# Designing a minibinder against an alpha-L-rhamnosidase domain

The target was an alpha-L-rhamnosidase C-terminal domain-containing protein from Echinimonas agarilytica, possibly just one domain of it. Its site combined a helical surface, bearing Y9, V12, Y15, F16 and Y17, with a strand running from T44 to R51. All structures and binding outcomes here were computed by a predictive model, not measured.

Target sequence: MNSLNHYAYGTVSRYFYEGILGIKPKSAGFKEITVSPKFGSQLTEVKGGYRTPHGEIVVSWQRNQQLVKLEVVVPKNTTVEIQLPQLSNKSLTLNGNVVTAASELKQLEAGTYQIEGVLHAAFD

Starting 64-residue binder: SDDELFELAKKGPAPEPKENSVLVRYVEVPFKKGNILKIYEYRDEDTGEYYISVEYYSADDDDN

Each variant was made from the best design so far, the incumbent, and compared with it. Labels such as Y9 denote target residues; binder residues are identified by position.

## I to F at position 39

This second-strand isoleucine packed against F16 and hydrogen-bonded to Y17 through its backbone. Phenylalanine was predicted to be tolerated, and the incumbent stayed. The ring reached V12, S13 and F16, but the Y17 bond and position 37's contact with F16 disappeared, perhaps cancelling the gain.

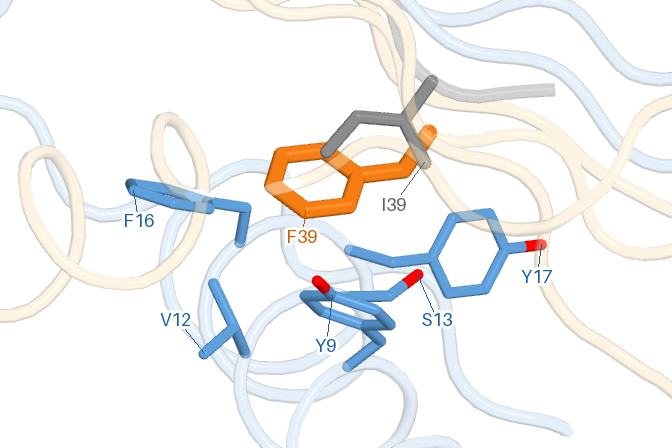
I to F at position 39 near Y9, V12, S13, F16 and Y17, with the old side chain gray, the new one orange and target residues blue. Dashes in these pictures mark polar contacts in a single prediction; some don't hold up in repeat predictions, and the text doesn't count them.

## E to Q at position 41

The glutamate, also on the second strand, only grazed S13 and Y17. With glutamine, predicted affinity held level and the change was dropped. It made no lasting contact, so the charge apparently mattered little in this design.

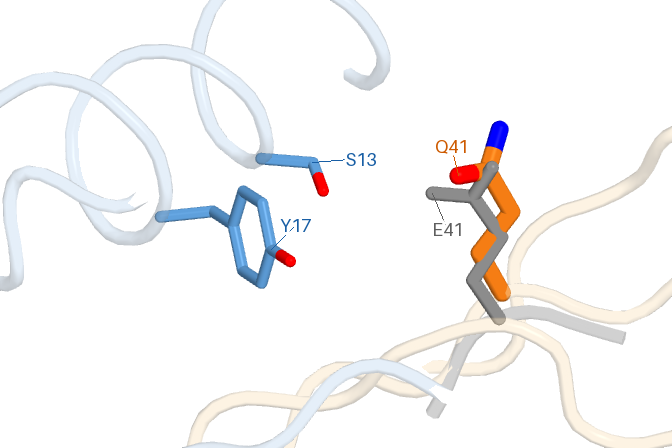
E to Q at position 41, with S13 and Y17.

## Y to I at position 26

This first-strand tyrosine lay over G48 and G49, pairing backbones with G49. Isoleucine was predicted to be severely damaging and was discarded. No reliable bound arrangement emerged; a side chain branching beside the backbone may fit poorly here.

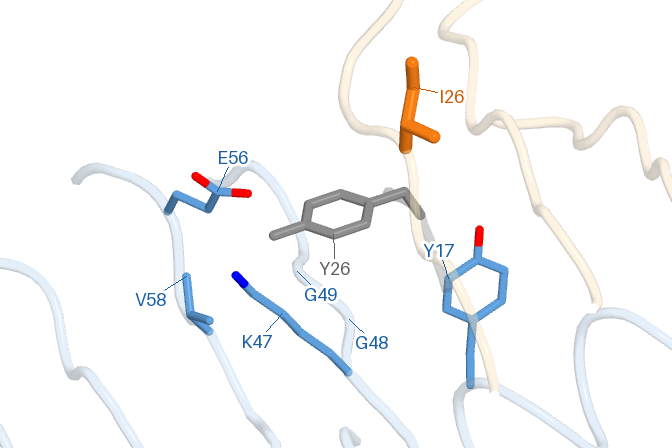
Y to I at position 26, overlaid on the earlier design's pose, with K47, G48 and G49.

## L to M at position 5

The leucine, in the binder's helix, rested on Y15. Methionine came out ahead in the prediction and entered the incumbent. It touched V12 and F16 as well, suggesting that a long, flexible chain followed this hydrophobic surface better.

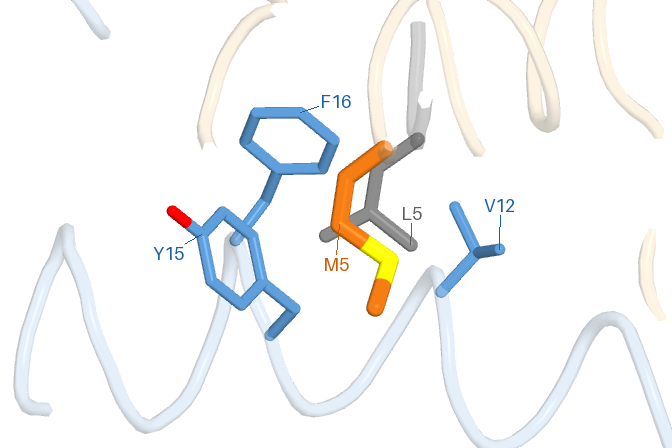
L to M at position 5, with V12, Y15 and F16.

## R to N at position 25

This first-strand arginine packed against Y17 and Y50 and formed a salt bridge with E18. Asparagine was predicted to weaken binding and was rejected. It still touched both tyrosines but lost the salt bridge, probably lacking the necessary reach and charge.

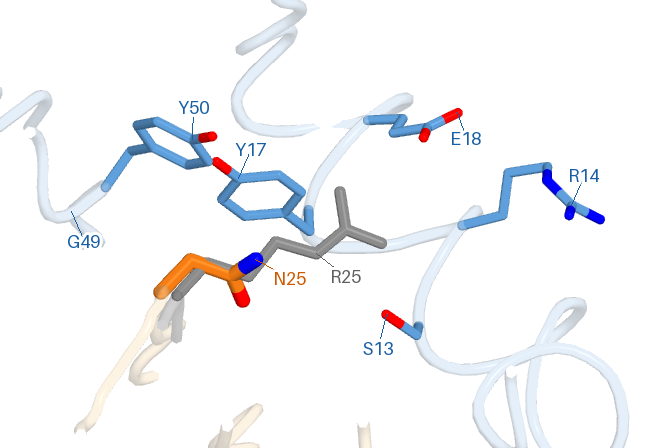
R to N at position 25, with Y17, E18 and Y50.

## G to L at position 12

The glycine, in the loop after the helix, offered Y9 a backbone hydrogen bond. With leucine, predicted affinity rose, making this variant the incumbent. The new side chain packed against A8, Y9 and V12, plausibly covering nonpolar surface that glycine left exposed.

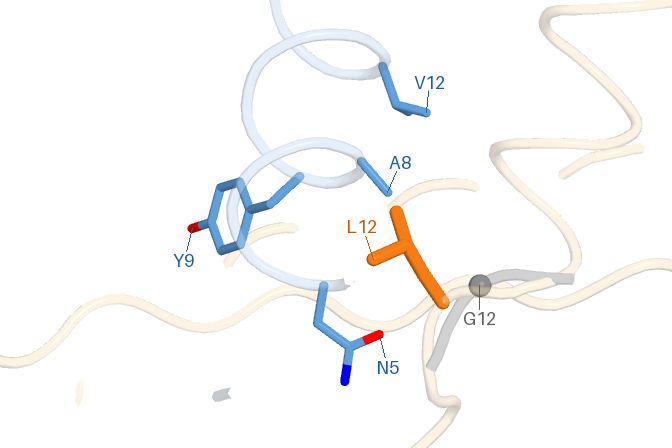
G to L at position 12, with A8, Y9 and V12.

## I to L at position 52

This third-strand isoleucine leaned on Y9. Leucine finished level in the prediction and was not adopted. It kept the contact, suggesting that either hydrophobic shape sufficed.

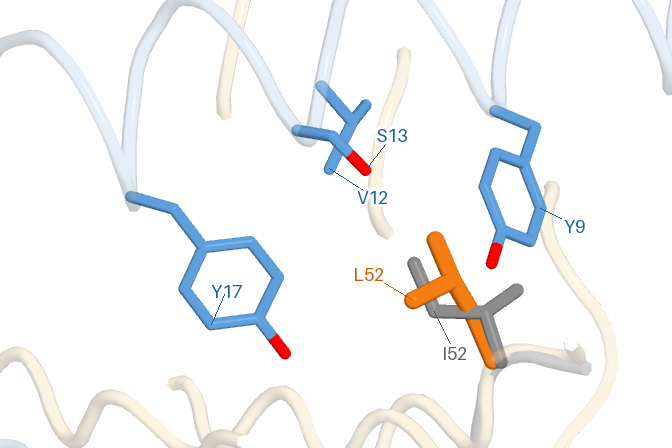
I to L at position 52, with Y9, V12, S13 and Y17.

## E to Q at position 28 and E to I at position 41

The first-strand glutamate at position 28 paired backbones with K47, while the one at 41 now packed against and hydrogen-bonded to Y9 and Y17. The double variant fell far behind in the prediction and was discarded. It had no dependable pose. Isoleucine cannot make side-chain hydrogen bonds, but neither change could be blamed individually.

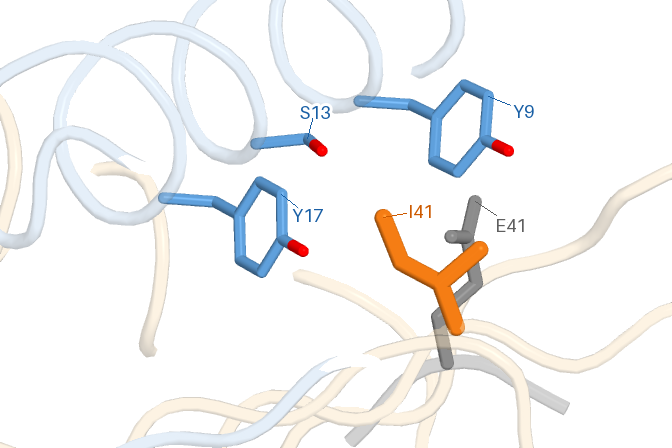
E to I at position 41, with Y9, S13 and Y17.

## R to A at position 25

The arginine now touched Y17 and Y50, with a backbone hydrogen bond to Y17. The alanine variant was expected to be a much weaker binder and was dropped. Those contacts survived, although position 41 lost hold of Y9. Together with asparagine, this suggested that the position needed length or positive charge.

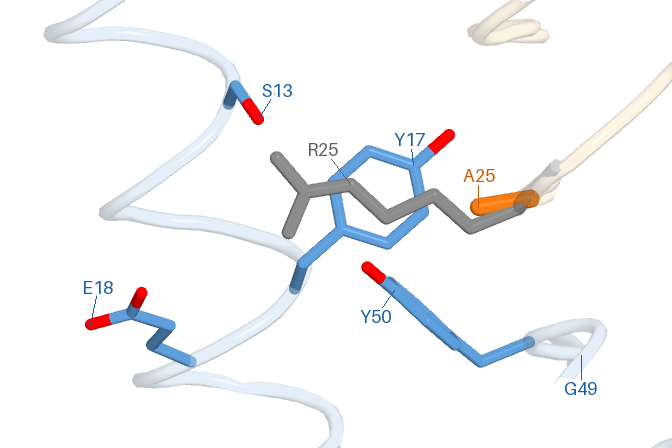
R to A at position 25, with Y17, E18 and Y50.

## I to A at position 39

The isoleucine now packed against V12, F16 and Y17. Alanine was predicted to be advantageous and joined the incumbent. Only the backbone bond to Y17 remained, but positions 9 and 27 gained F16, and position 6 gained Y15. Removing bulk may have let the binder settle differently.

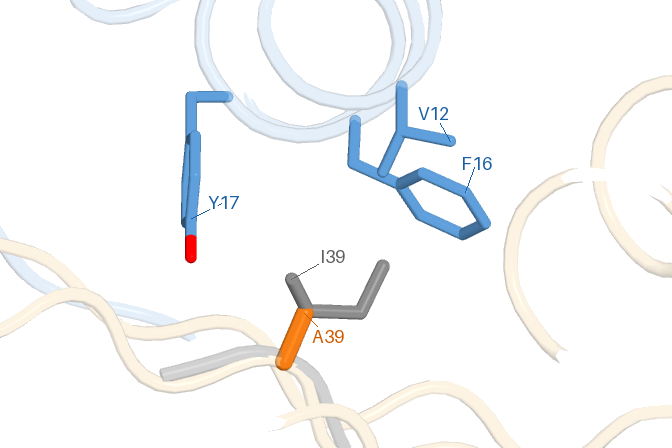
I to A at position 39, with V12, F16 and Y17.

## A to S at position 9 and L to M at position 12

The helical alanine touched V12 and F16; the leucine covered A8, Y9 and V12. Predicted affinity fell sharply with the pair, which was rejected. Methionine preserved leucine's contacts, whereas serine hardly reached its partners. A hydroxyl may suit that oily patch poorly, though the changes were not separated.

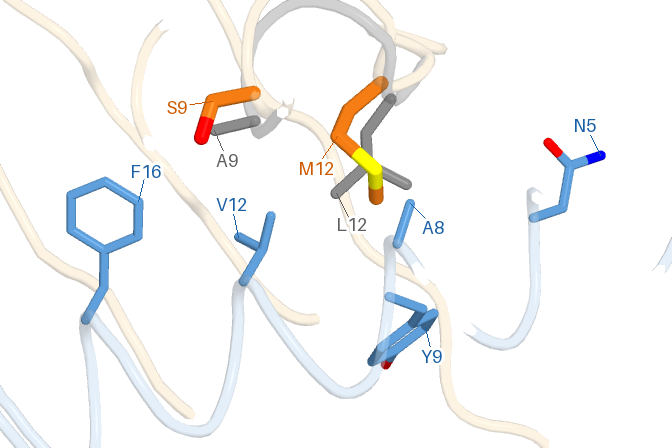
A to S at position 9 and L to M at position 12, with A8, Y9, V12 and F16.

## V to L at position 27

This first-strand valine sat against F16, Y17 and L21. Leucine came out behind in the prediction, so valine stayed. It exchanged L21 for V46, and position 9 lost F16, suggesting that the larger side chain disturbed a close fit.

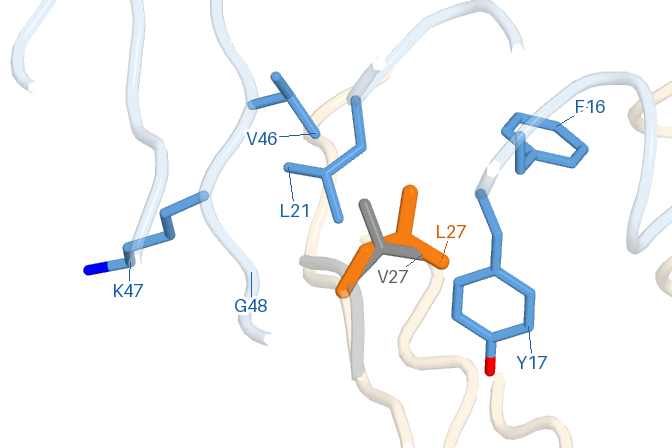
V to L at position 27, with F16, Y17, L21 and V46.

## L to W at position 12 and Y to W at position 51

The leucine packed against A8, Y9 and V12, while the third-strand tyrosine merely brushed Y9. Together, the tryptophans were predicted to weaken binding greatly and were discarded. Position 12 reached L4 and N5 but left V12, and position 51 had no stable contact. Either ring might have been too bulky.

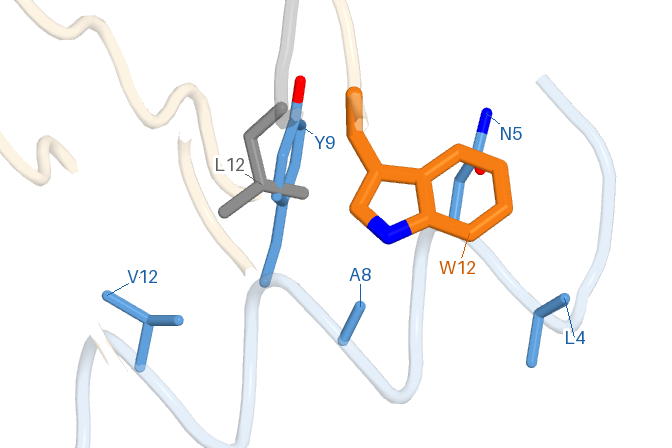
L to W at position 12, with L4, N5, A8, Y9 and V12.

## E to S at position 41

The glutamate bridged Y9 and Y17 through packing and hydrogen bonds. Serine was predicted to be highly damaging and was not kept. It bonded to Y17 but lost Y9. Since glutamine had been tolerated in an earlier design, length may matter more than charge.

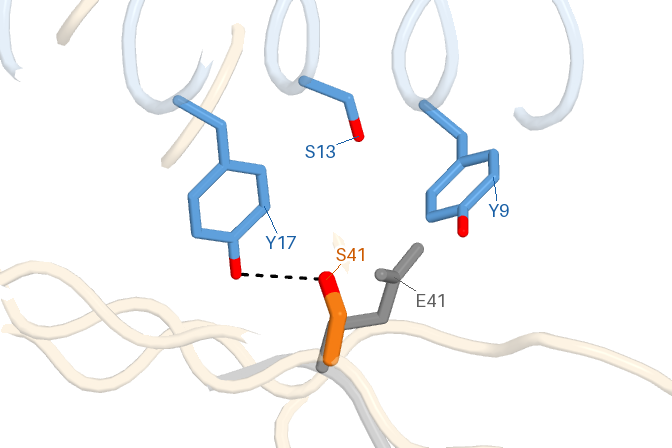
E to S at position 41, with Y9, S13 and Y17.

## L to V at position 37

This second-strand leucine packed against F16. The valine variant was expected to be a weaker binder, and the incumbent stood. Valine only skimmed V12 and F16, probably being too short to pack properly.

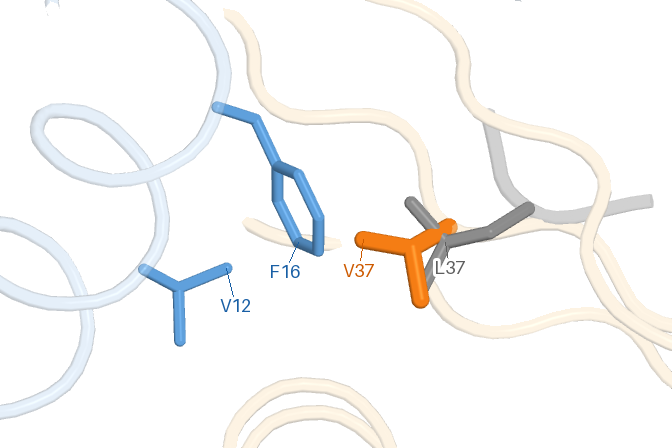
L to V at position 37, with V12 and F16.

## M to I at position 5 and A to Y at position 39

The methionine touched T11 and Y15; the alanine bonded to Y17 through its backbone. Predicted affinity fell steeply, and both changes were dropped. Isoleucine contacted V12 and Y15, while tyrosine packed against Y9, V12 and Y17 and hydrogen-bonded to S13. Positions 6, 8 and 9 lost contacts, so either change may have displaced the binder's helix.

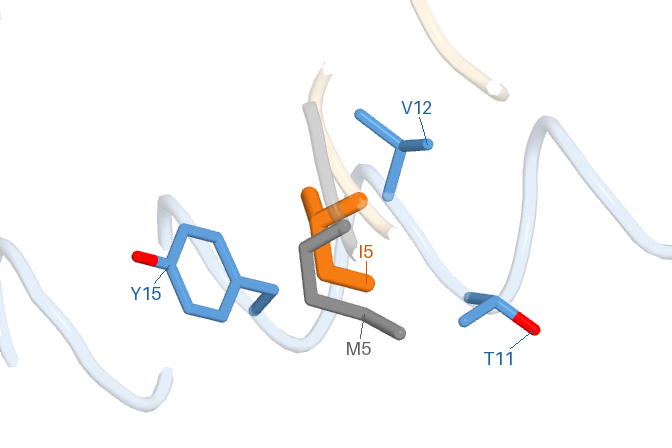
M to I at position 5, with T11, V12 and Y15.

## Y to N at position 26

The tyrosine still covered G48 and G49. Asparagine was predicted to be tolerated, leaving the incumbent in place. It preserved backbone pairing and added a side-chain hydrogen bond to the G49 backbone. The ring thus seemed dispensable, pointing to shape as isoleucine's earlier problem.

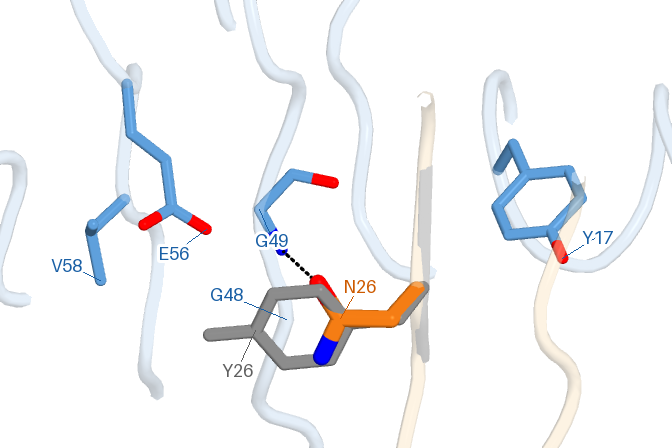
Y to N at position 26, with G48 and G49.

## L to Q at position 37

The leucine's partner remained F16. Glutamine came out far behind in the prediction and was rejected. It made no sustained contact, probably because a polar amide is a poor substitute for hydrocarbon beside an aromatic ring.

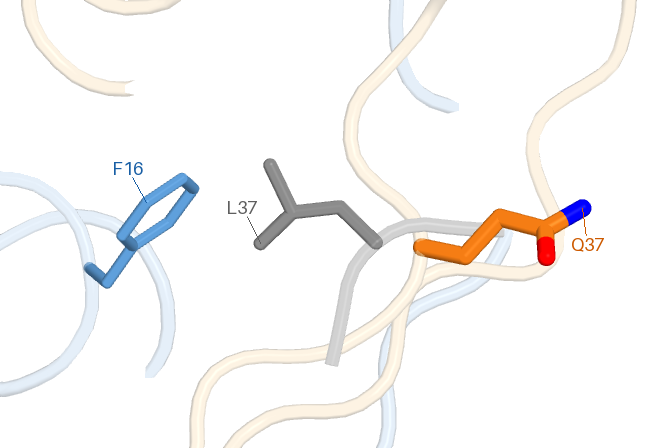
L to Q at position 37, with F16.

## P to L at position 30 and A to I at position 39

The first-strand proline rested on E45, and the alanine held its backbone bond to Y17. The pair was predicted to strengthen binding and became the incumbent. Isoleucine regained packing against F16 and Y17, while leucine paired backbones with T44 and E45. Unlike proline, leucine has a backbone NH, which probably helped extend the strand pairing.

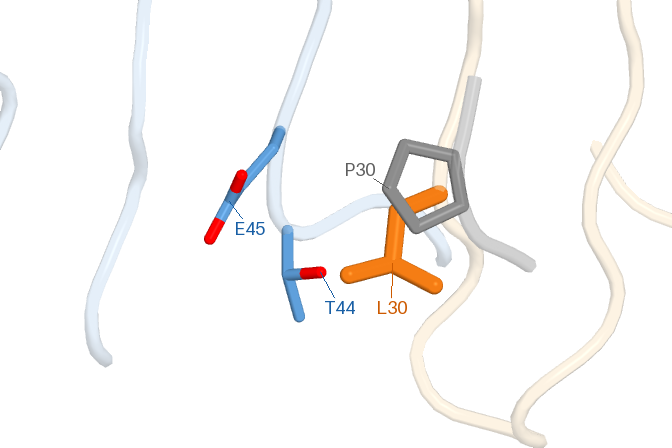
P to L at position 30, with T44 and E45.

## The final design

That variant was the overall best, with a confidently modelled interface and far stronger predicted binding than the start. It retained L to M at position 5, G to L at position 12 and P to L at position 30. Position 39 had returned to isoleucine, so position 30 alone distinguished it from the earlier incumbent that first carried leucine at 12.

Final sequence: SDDEMFELAKKLPAPEPKENSVLVRYVEVLFKKGNILKIYEYRDEDTGEYYISVEYYSADDDDN

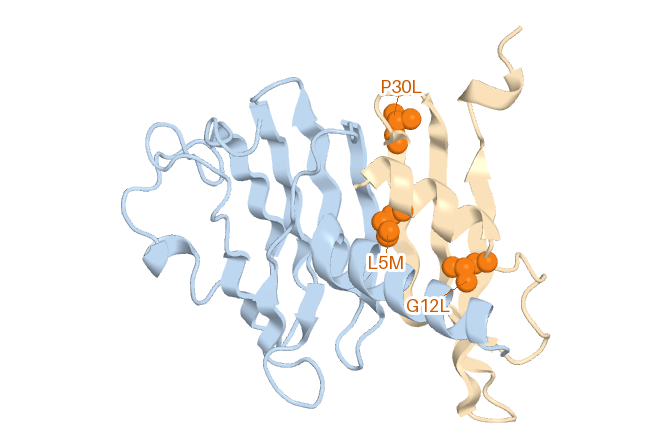
The final complex, with the target pale blue, the binder pale orange and side chains differing from the start as orange spheres.

## What this target wants

The predictions favored continuous backbone pairing with the target's strand through binder positions 24, 26, 28, 30 and 32, with leucine preferred to proline at 30. Against the target's helical surface, they favored hydrophobic side chains of fitting size: methionine at 5, leucine at 12 and 37, and valine at 27. Long polar residues suited the target's tyrosines, with arginine at 25 beside Y17 and Y50, and glutamate at 41 beside Y9.

Position 39 accepted alanine, isoleucine or phenylalanine, and position 52 either isoleucine or leucine. The predictions argued against short side chains at 25 or 41, isoleucine at 26, extra bulk at 27, and a shorter or polar residue at 37.